# Replacing residues in a nanobody against nucleoid-associated protein A2Y83_04975

The nanobody covers three neighboring features of the bacterial nucleoid-associated protein A2Y83_04975: a helical face rich in charged residues, a patch of strands, and a loop bearing a tryptophan. All structures here, and all judgments of whether a replacement strengthens, weakens or preserves binding, are computed rather than measured.

Target sequence: MFNKLKQFKDMRDQAKQMQNALSKETAEGTGAWGKVKVTMDGNMEIIKLEIADEMMANKEKLADGIKDAHKDAMKRIQKIMAKKMQEMGGFGNFPWLS

Starting nanobody: QVQLQESGGGLVQAGGSLRLSCAASEHPFGVNERGWFRQAPGKEREFVAAINWYSGTIYYADSVKGRFTISRDNAKRTQYLQMSSLKPEDTAVYYCAARVRTPTGGSTRYTDYWGQGTQVTVSS

This is the structural model for those sequences.
């Protein structure tokens, strides 16, 4: 019983440490020539969304700009994270990540 | 490195039309957007139009909506700006541009590449 509790706590602590490390990796994507910017972290969270005032005049183009910026940020963060994991020798201690 | 070359500028009477072309030497790695800007004497360079590489979404400045059309031919690595119903206030040097992101990790930095510009003059 105590060995299972320690094992569970160790897994949770390791997951928390991985979440913290991933949150320090960020990438910015843009749409509409920089009038919309999305910043994402390594946990795929959007941590910032910036919209220039002129985008507010057309709801459909604003939505397109957000989608473009999000896709751009996603591609970048995925590439950064893949390269970082390759440099660290793979995913052996993070089974929920592989 | 991307090199951009504009063509198609010239003198035209008000109400007329011109088609600008912009050829790129290569598809730059990480390019998201291609666009057109213009600069009248004594004024700052202003946005005219852009097209997103992935989505094909097109954006125009309010001053040119309904009169200008941006398009692309990816096989020729060429962008076009069709200008119609031209006015004397459209007189400017027109620049094509490409916004290129660095592919490496860390901070995101954009580099904008510019053509040399082509003069458009609209007489009354």
């Amino acid at each position: 019983m105590f060995n299972k509790l320690k094992q569970f706590k160790d897994m949770r602590d390791q997951a928390k440490q991985m979440q913290n490390a991933l949150s320090k990796e960020t990438a910015e994507g843009t749409g509409a020539w920089g009038k919309v910017k999305v910043t994402m972290d390594g946990n795929m969270e959007i941590i910032k969304l910036e919209i220039a005032d002129e985008m507010m005049a057309n709801k459909e183009k604003l939505a397109d700009g957000i989608k473009d910026a999000h896709k751009d940020a996603m591609k970048r963060i995925q590439k950064i994270m893949a390269k970082k994991m390759q440099e660290m020798g793979g995913f052996g201690n993070f089974p929920w990540l592989s | 490195q991307v090199q951009l070359q504009e063509s198609g500028g010239g003198l035209v009477q008000a109400g007329g039309s011109l088609r600008l072309s912009c050829a790129a030497s290569e598809h730059p790695f990480g390019v998201n957007e291609r666009g057109w800007f213009r600069q009248a004497p004594g004024k700052e360079r202003e946005f005219v139009a852009a097209i997103n590489w992935y989505s094909g979404t097109i954006y125009y400045a309010d001053s040119v909506k309904g009169r200008f059309t941006i398009s692309r031919d990816n096989a020729k690595r060429t962008q076009y700006l069709q200008m119609s119903s031209l006015k004397p206030e459209d007189t400017a040097v027109y620049y094509c541009a490409a916004r290129v992101r660095t592919p490496t990790g860390g901070s995101t930095r954009y580099t904008d590449y510019w053509g040399q510009g082509t003069q458009v003059t609209v007489s009354s």

Each round modifies the parent, the best design so far. Numbering is sequential along each chain and follows no antibody scheme.

## Round 1: T102E and T108H

In the binder's CDR3, Thr102 grazes target Arg76 and Thr108 rests against target Glu28. If T102E and T108H are introduced, the prediction is essentially no change in binding. Neither new side chain finds a lasting partner, suggesting that the old contacts matter little. The parent stays.

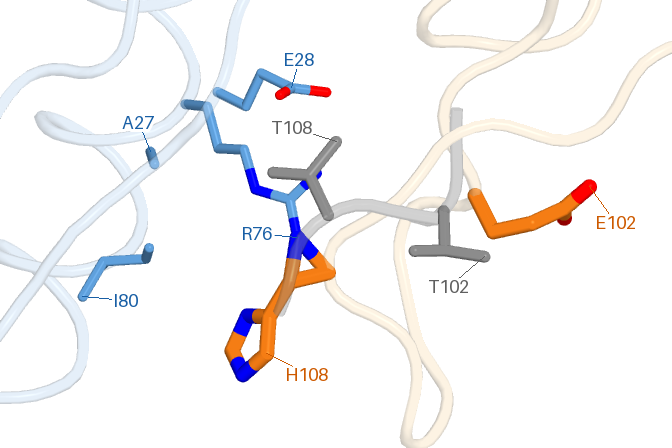
T108H and T102E near target Glu28 and Arg76, with old side chains gray, new ones orange and target residues blue. These views use one predicted model apiece and draw its polar contacts as dashes; the description keeps to bonds found in a majority of the models.

## Round 2: N52F

Binder Asn52, in CDR2, lies against Asp68 on the target's helical face. The N52F form is predicted to perform far worse than the parent. No reliable binding pose emerges; probably the ring is too bulky here and a poor partner for a carboxylate.

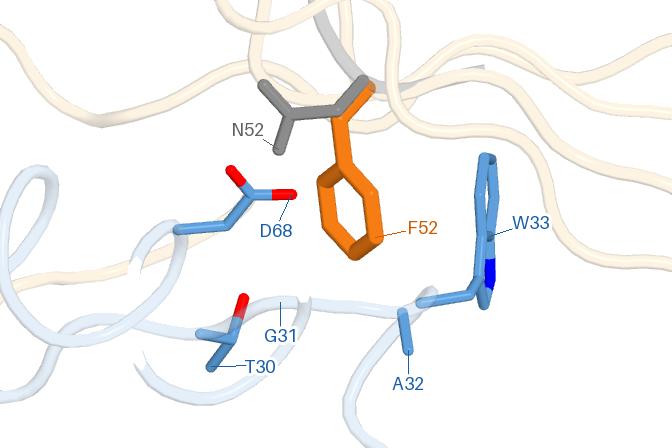
N52F laid onto the parent's pose, near target Thr30, Trp33 and Asp68.

## Round 3: S55T and R99Y

Binder Ser55 (CDR2) hydrogen-bonds to target Asp68, while Arg99 (CDR3) lies against target Trp33 and bonds to its backbone. Computation judges S55T with R99Y beneficial, and the variant becomes the parent.

Thr55 keeps the hydrogen bond and adds packing against target Asp68 and Lys71. Tyr99 covers target Trp33 and Gly34, and binder Asp62 gains a salt bridge to target Lys61. Fuller packing may explain the gain, though neither replacement can be credited alone.

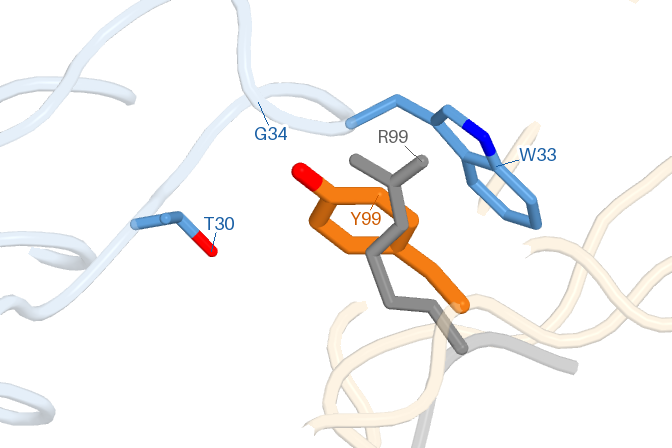
R99Y beside target Thr30, Trp33 and Gly34.

## Round 4: N32L

Binder Asn32, in CDR1, hydrogen-bonds to Thr30 on a target strand. Relative to the parent, N32L is expected to make a far poorer binder. The variant has no dependable pose. Leucine's side chain cannot form the bond, on which this parent may rely.

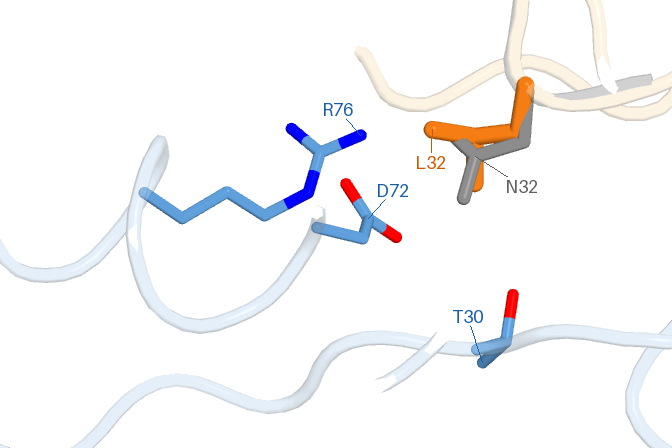
N32L laid onto the parent's pose, near target Thr30, Asp72 and Arg76.

## Round 5: N32S

The same binder asparagine, bonded to target Thr30, now becomes a small polar serine. With N32S, the predicted verdict is severe impairment. Again no pose is trustworthy. Polarity alone seems insufficient in this parent, perhaps because serine lacks the reach.

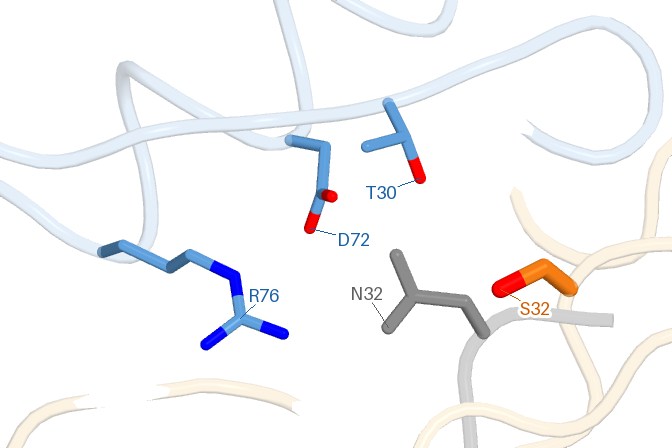
N32S near target Thr30, Asp72 and Arg76.

## Round 6: D112N

Binder Asp112, in CDR3, hydrogen-bonds to target Trp33. Against the target, the D112N form is predicted to outperform the parent, and it is carried forward.

Asn112 retains the bond, while binder Tyr59 and Tyr110 gain hydrogen bonds to the target's Gly65 backbone and Glu28, respectively. A neutral amide is plausibly cheaper than a carboxylate to remove from water beside the tryptophan ring.

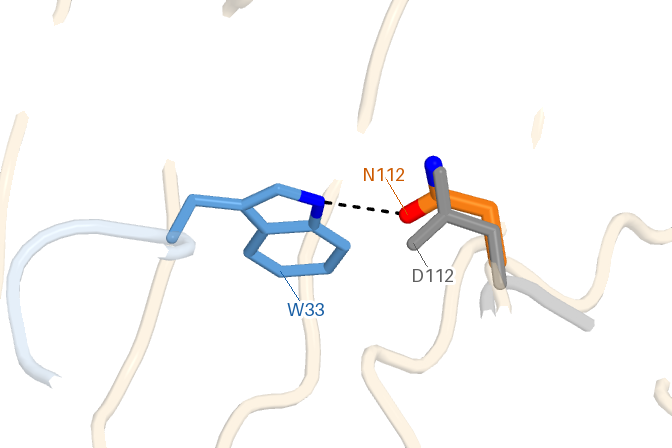
D112N beside target Trp33.

## Round 7: Y59L and R101Q

Binder Tyr59 (CDR2) touches target Ala32 and hydrogen-bonds to target Asp68 and the helical backbone. Binder Arg101 (CDR3) bonds to the backbone of target Glu28 but sits near the like-charged target Arg76. The variant with Y59L and R101Q is computed to be detrimental.

Gln101 keeps the backbone bond and adds one to Arg76, whereas Leu59 loses the tyrosine's hydrogen bonds. That loss is the likelier cause, although the pair is not separated.

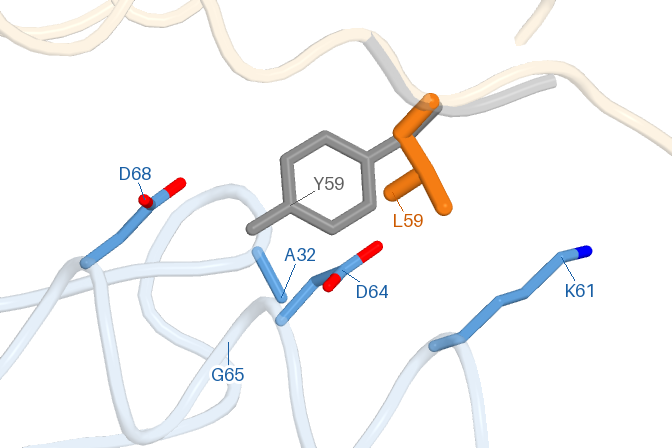
Y59L among target Ala32, Lys61, Asp64 and Asp68.

## Round 8: R34L and N112E

Binder Arg34 (CDR1) only brushes target Trp33, to which binder Asn112 hydrogen-bonds. Relative to the parent, R34L and N112E give a poorer predicted binder.

Both contacts persist, but binder Tyr110 loses its bond to target Glu28. Returning a negative charge beside the tryptophan may be costly, consistent with round 6, though R34L could contribute.

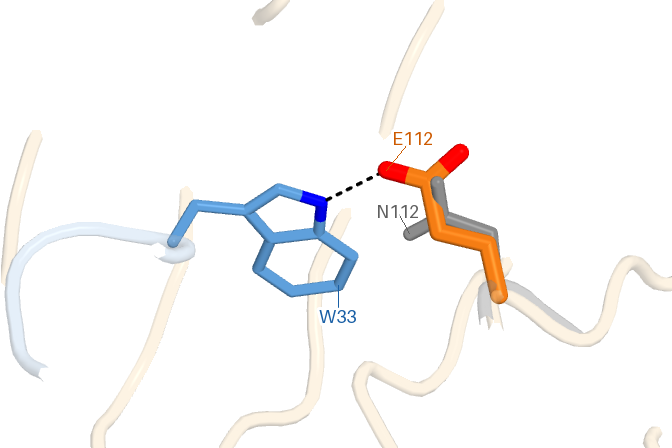
N112E beside target Trp33.

## Round 9: N52S and T57H

In the binder's CDR2, Asn52 and Thr57 both touch and hydrogen-bond to target Asp68. If N52S and T57H are introduced, binding is expected to suffer. His57 keeps its bond and reaches target Lys67, but Ser52 scarcely meets Asp68, so the shortened side chain may be responsible.

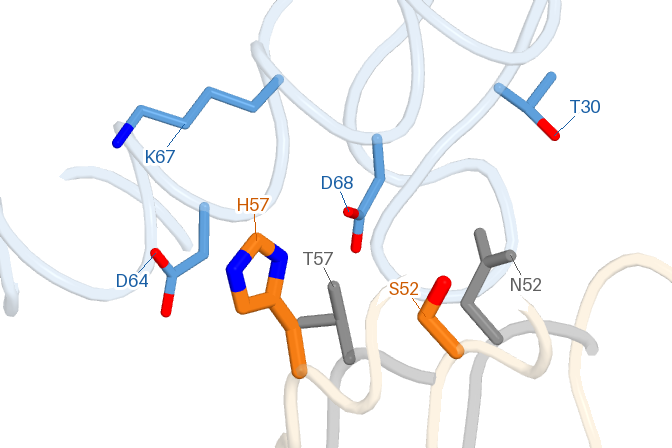
T57H and N52S near target Asp64, Lys67 and Asp68.

## Round 10: Y54N and S107T

Binder Tyr54 (CDR2) leans on target Lys75, and Ser107 (CDR3) has no persistent contact. The form with Y54N and S107T is predicted to bind better and becomes the parent.

Asn54 hydrogen-bonds to target Asp72 and makes a backbone hydrogen bond with Lys75. Binder Asn32 and Asn52 gain bonds to target Arg76 and the Thr30 backbone, respectively. Since Thr107 remains unengaged, Y54N is the more plausible, though unproven, source of the gain.

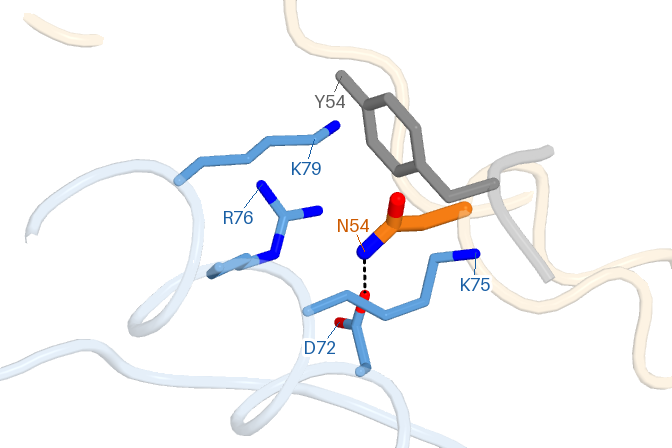
Y54N near target Asp72, Lys75 and Arg76, with the old binder laid onto the new pose.

## Round 11: R34K and Y59D

Binder Arg34 skims target Trp33, while binder Tyr59 packs and hydrogen-bonds with both target Ala32 and Asp68. The computed verdict on R34K with Y59D is strongly detrimental, and no credible pose remains. Aspartate removes the ring and brings negative charge toward Asp68, probably a greater disturbance than exchanging arginine for lysine.

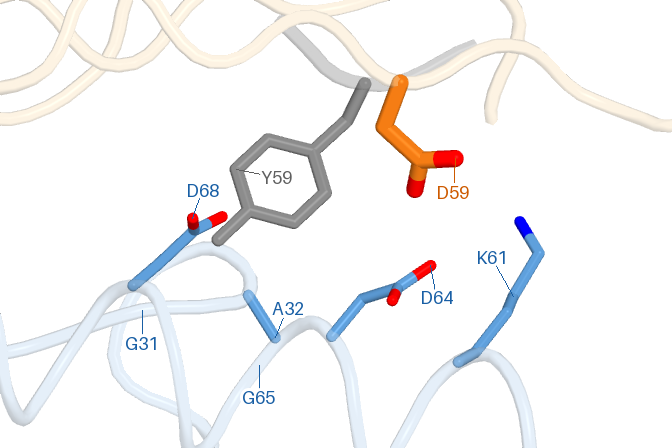
Y59D near target Ala32, Asp64 and Asp68.

## Round 12: Y110F

Binder Tyr110 (CDR3) lies across target Thr30 and Lys37 and hydrogen-bonds to target Glu28. Y110F is predicted to make a binder equivalent to the parent, which is retained. Phe110 rests against the same strand residues, so the hydroxyl appears dispensable.

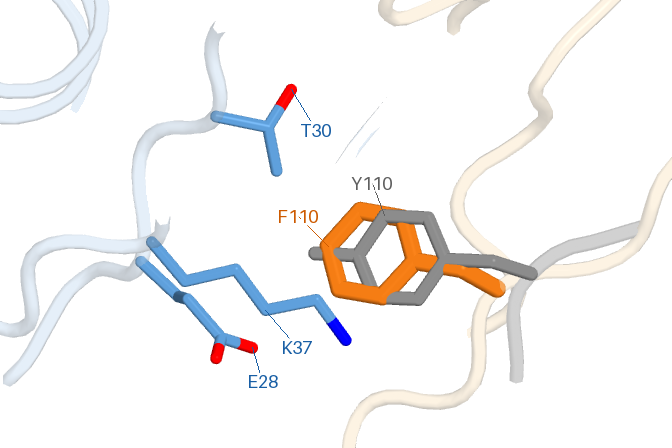
Y110F with target Glu28, Thr30 and Lys37.

## Round 13: N54G and A97S

Binder Asn54 engages target Asp72 and Lys75, and Ala97 (CDR3) abuts target Trp33. If N54G and A97S are introduced, the prediction is a large impairment.

Ser97 still meets the tryptophan, but Gly54 gives up nearly all contact, and binder Asn32 loses its hydrogen bonds to the target. A looser hold on the helical face is a likely cause; a hydroxyl beside Trp33 may also hurt.

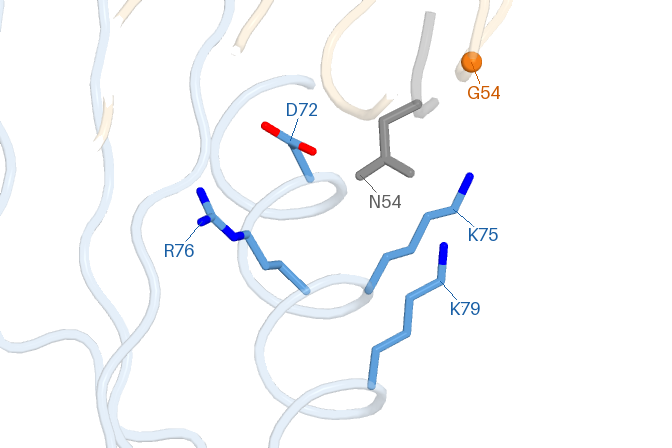
N54G near target Asp72, Lys75 and Arg76.

## Round 14: R34K

Binder Arg34, at the fringe of target Trp33, is now replaced alone. The R34K form is modelled on a par with the parent and is not adopted. Lys34 makes equally slight contact. This neutrality points to Y59D as the main problem in round 11.

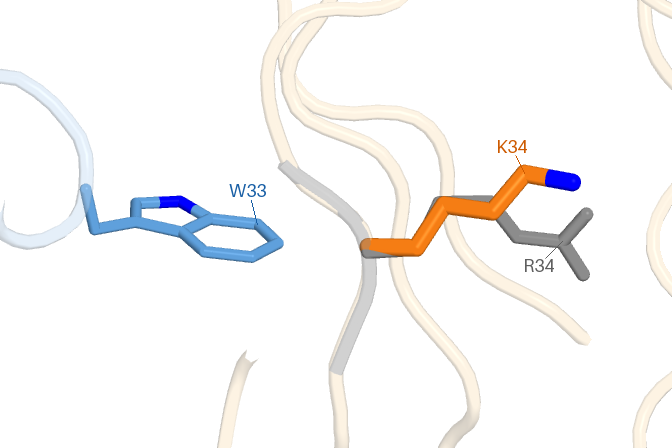
R34K near target Trp33.

## Round 15: N52R and Y59R

Binder Asn52 and Tyr59 link target Asp68 to the backbone of target Thr30 and Ala32, respectively. Computation finds N52R with Y59R highly detrimental, leaving the pose uncertain. Although arginine complements aspartate in charge, such long side chains probably do not fit here.

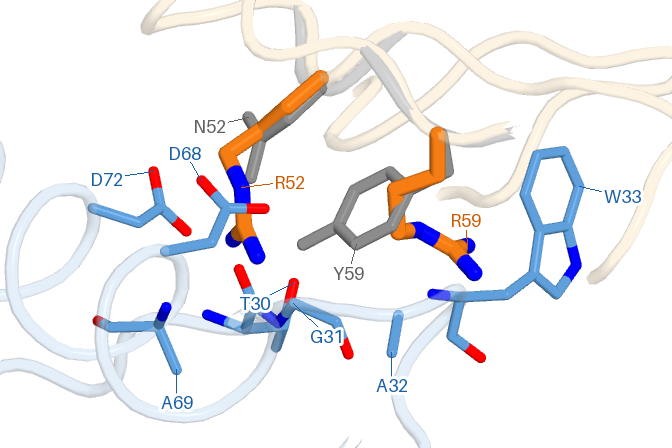
Y59R and N52R laid onto the parent's pose, near target Thr30, Ala32 and Asp68.

## Round 16: T55W and T57N

Binder Thr55 and Thr57 hydrogen-bond to target Asp68, and Thr55 also touches target Lys71 and Asp72. Relative to the parent, T55W and T57N are predicted to make a much poorer binder. It cannot be placed reliably, perhaps because both hydroxyls are gone and tryptophan crowds the helical face.

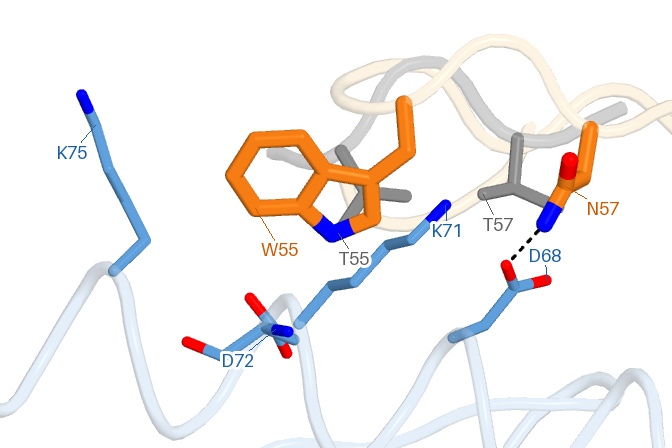
T55W and T57N near target Asp68, Lys71 and Asp72.

## Round 17: T55D and R101E

Binder Thr55 sits by target Asp68 and Asp72, and binder Arg101 by target Arg76. With T55D and R101E, binding is expected to fall sharply. No convincing pose results. Repulsion between Asp55 and the target aspartates may outweigh any attraction of Glu101 to Arg76, and Glu101 could itself repel target Glu28.

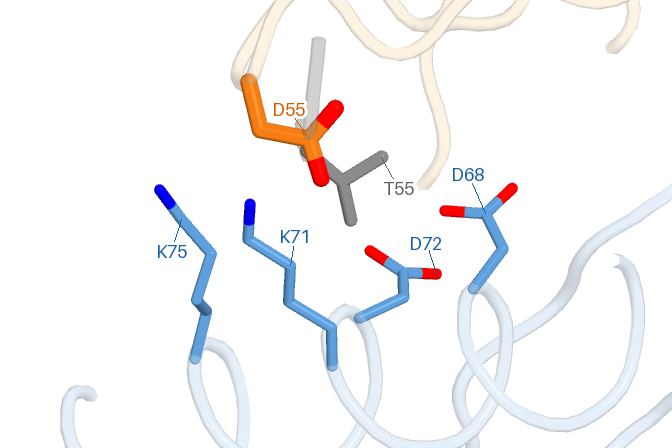
T55D laid onto the parent's pose, near target Asp68, Lys71 and Asp72.

## Round 18: Y59F and Y99E

Binder Tyr59 bridges target Ala32 and Asp68, while binder Tyr99 covers target Trp33 and Gly34. The form with Y59F and Y99E is predicted to perform far worse than the parent.

The nanobody docks differently: Phe59 meets target Lys35, Ala52 and Glu54, and Glu99, still on Trp33, forms a salt bridge with target Lys61. Losing either the hydroxyl at 59 or the ring at 99 could undermine the original pose.

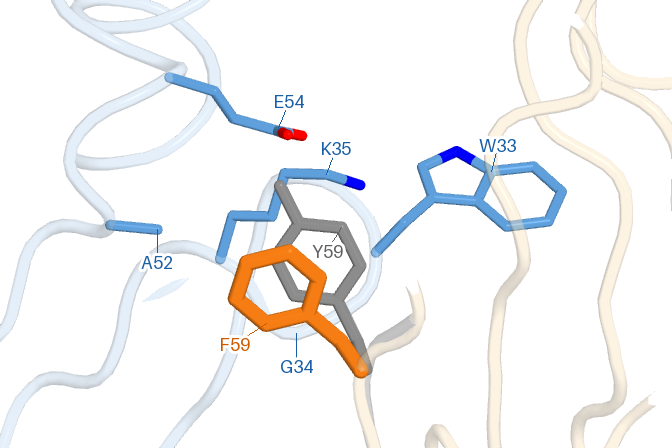
Y59F near target Lys35, Ala52 and Glu54, with the old binder laid onto the new pose.

## Round 19: N32L

In the present parent, binder Asn32 hydrogen-bonds to target Thr30 and Arg76. The computed verdict on N32L is beneficial, and the replacement is kept.

Leu32 settles against Thr30, binder Asn54 reaches target Arg76, and binder Arg101 gains a salt bridge to target Glu28. The same replacement fares badly in round 4, whose parent lacks D112N, Y54N and S107T. These may secure the pose enough for packing to replace hydrogen bonding.

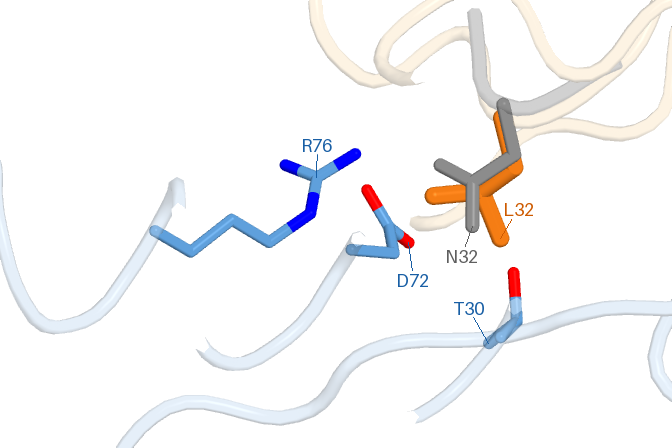
N32L near target Thr30, Asp72 and Arg76.

## The design with N32L, Y54N, S55T, R99Y, S107T and D112N

The round 19 variant is the best overall. Its interface is modelled with confidence, and it is predicted to bind far better than the start.

Final sequence: QVQLQESGGGLVQAGGSLRLSCAASEHPFGVLERGWFRQAPGKEREFVAAINWNTGTIYYADSVKGRFTISRDNAKRTQYLQMSSLKPEDTAVYYCAAYVRTPTGGTTRYTNYWGQGTQVTVSS

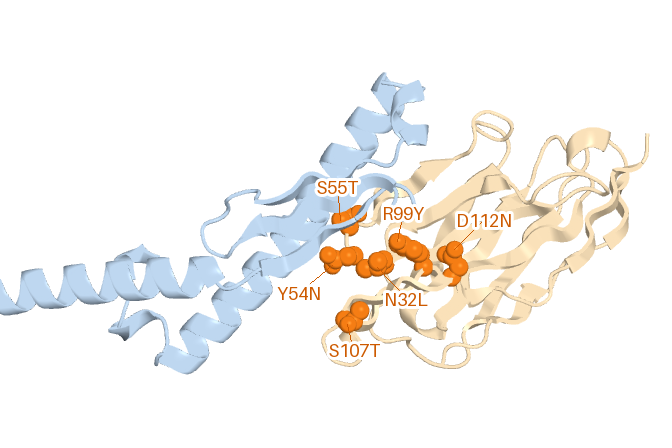
The final complex, with the target pale blue, the binder pale orange and side chains that differ from the start as orange spheres.

## What the target asks of a binder

The predictions favor two anchors. Target Trp33 is surrounded by binder Glu33, Phe37, Ala50, Ala97 and Tyr99, with a neutral amide preferred at 112. Target Asp68 and Asp72 suit uncharged hydrogen-bond donors in CDR2: compact Asn52, Asn54, Thr55 and Thr57, together with Tyr59.

On the strands, tyrosine and phenylalanine serve equally at binder position 110, while leucine at 32 helps only in the later parent. Positions 102 and 108 appear tolerant, and 34 accepts lysine.

The predictions discourage a bulky ring at binder position 52. Paired replacements also argue, less certainly, against charge or added bulk facing target Asp68, against shortening 52 or 54, and against giving up Tyr59.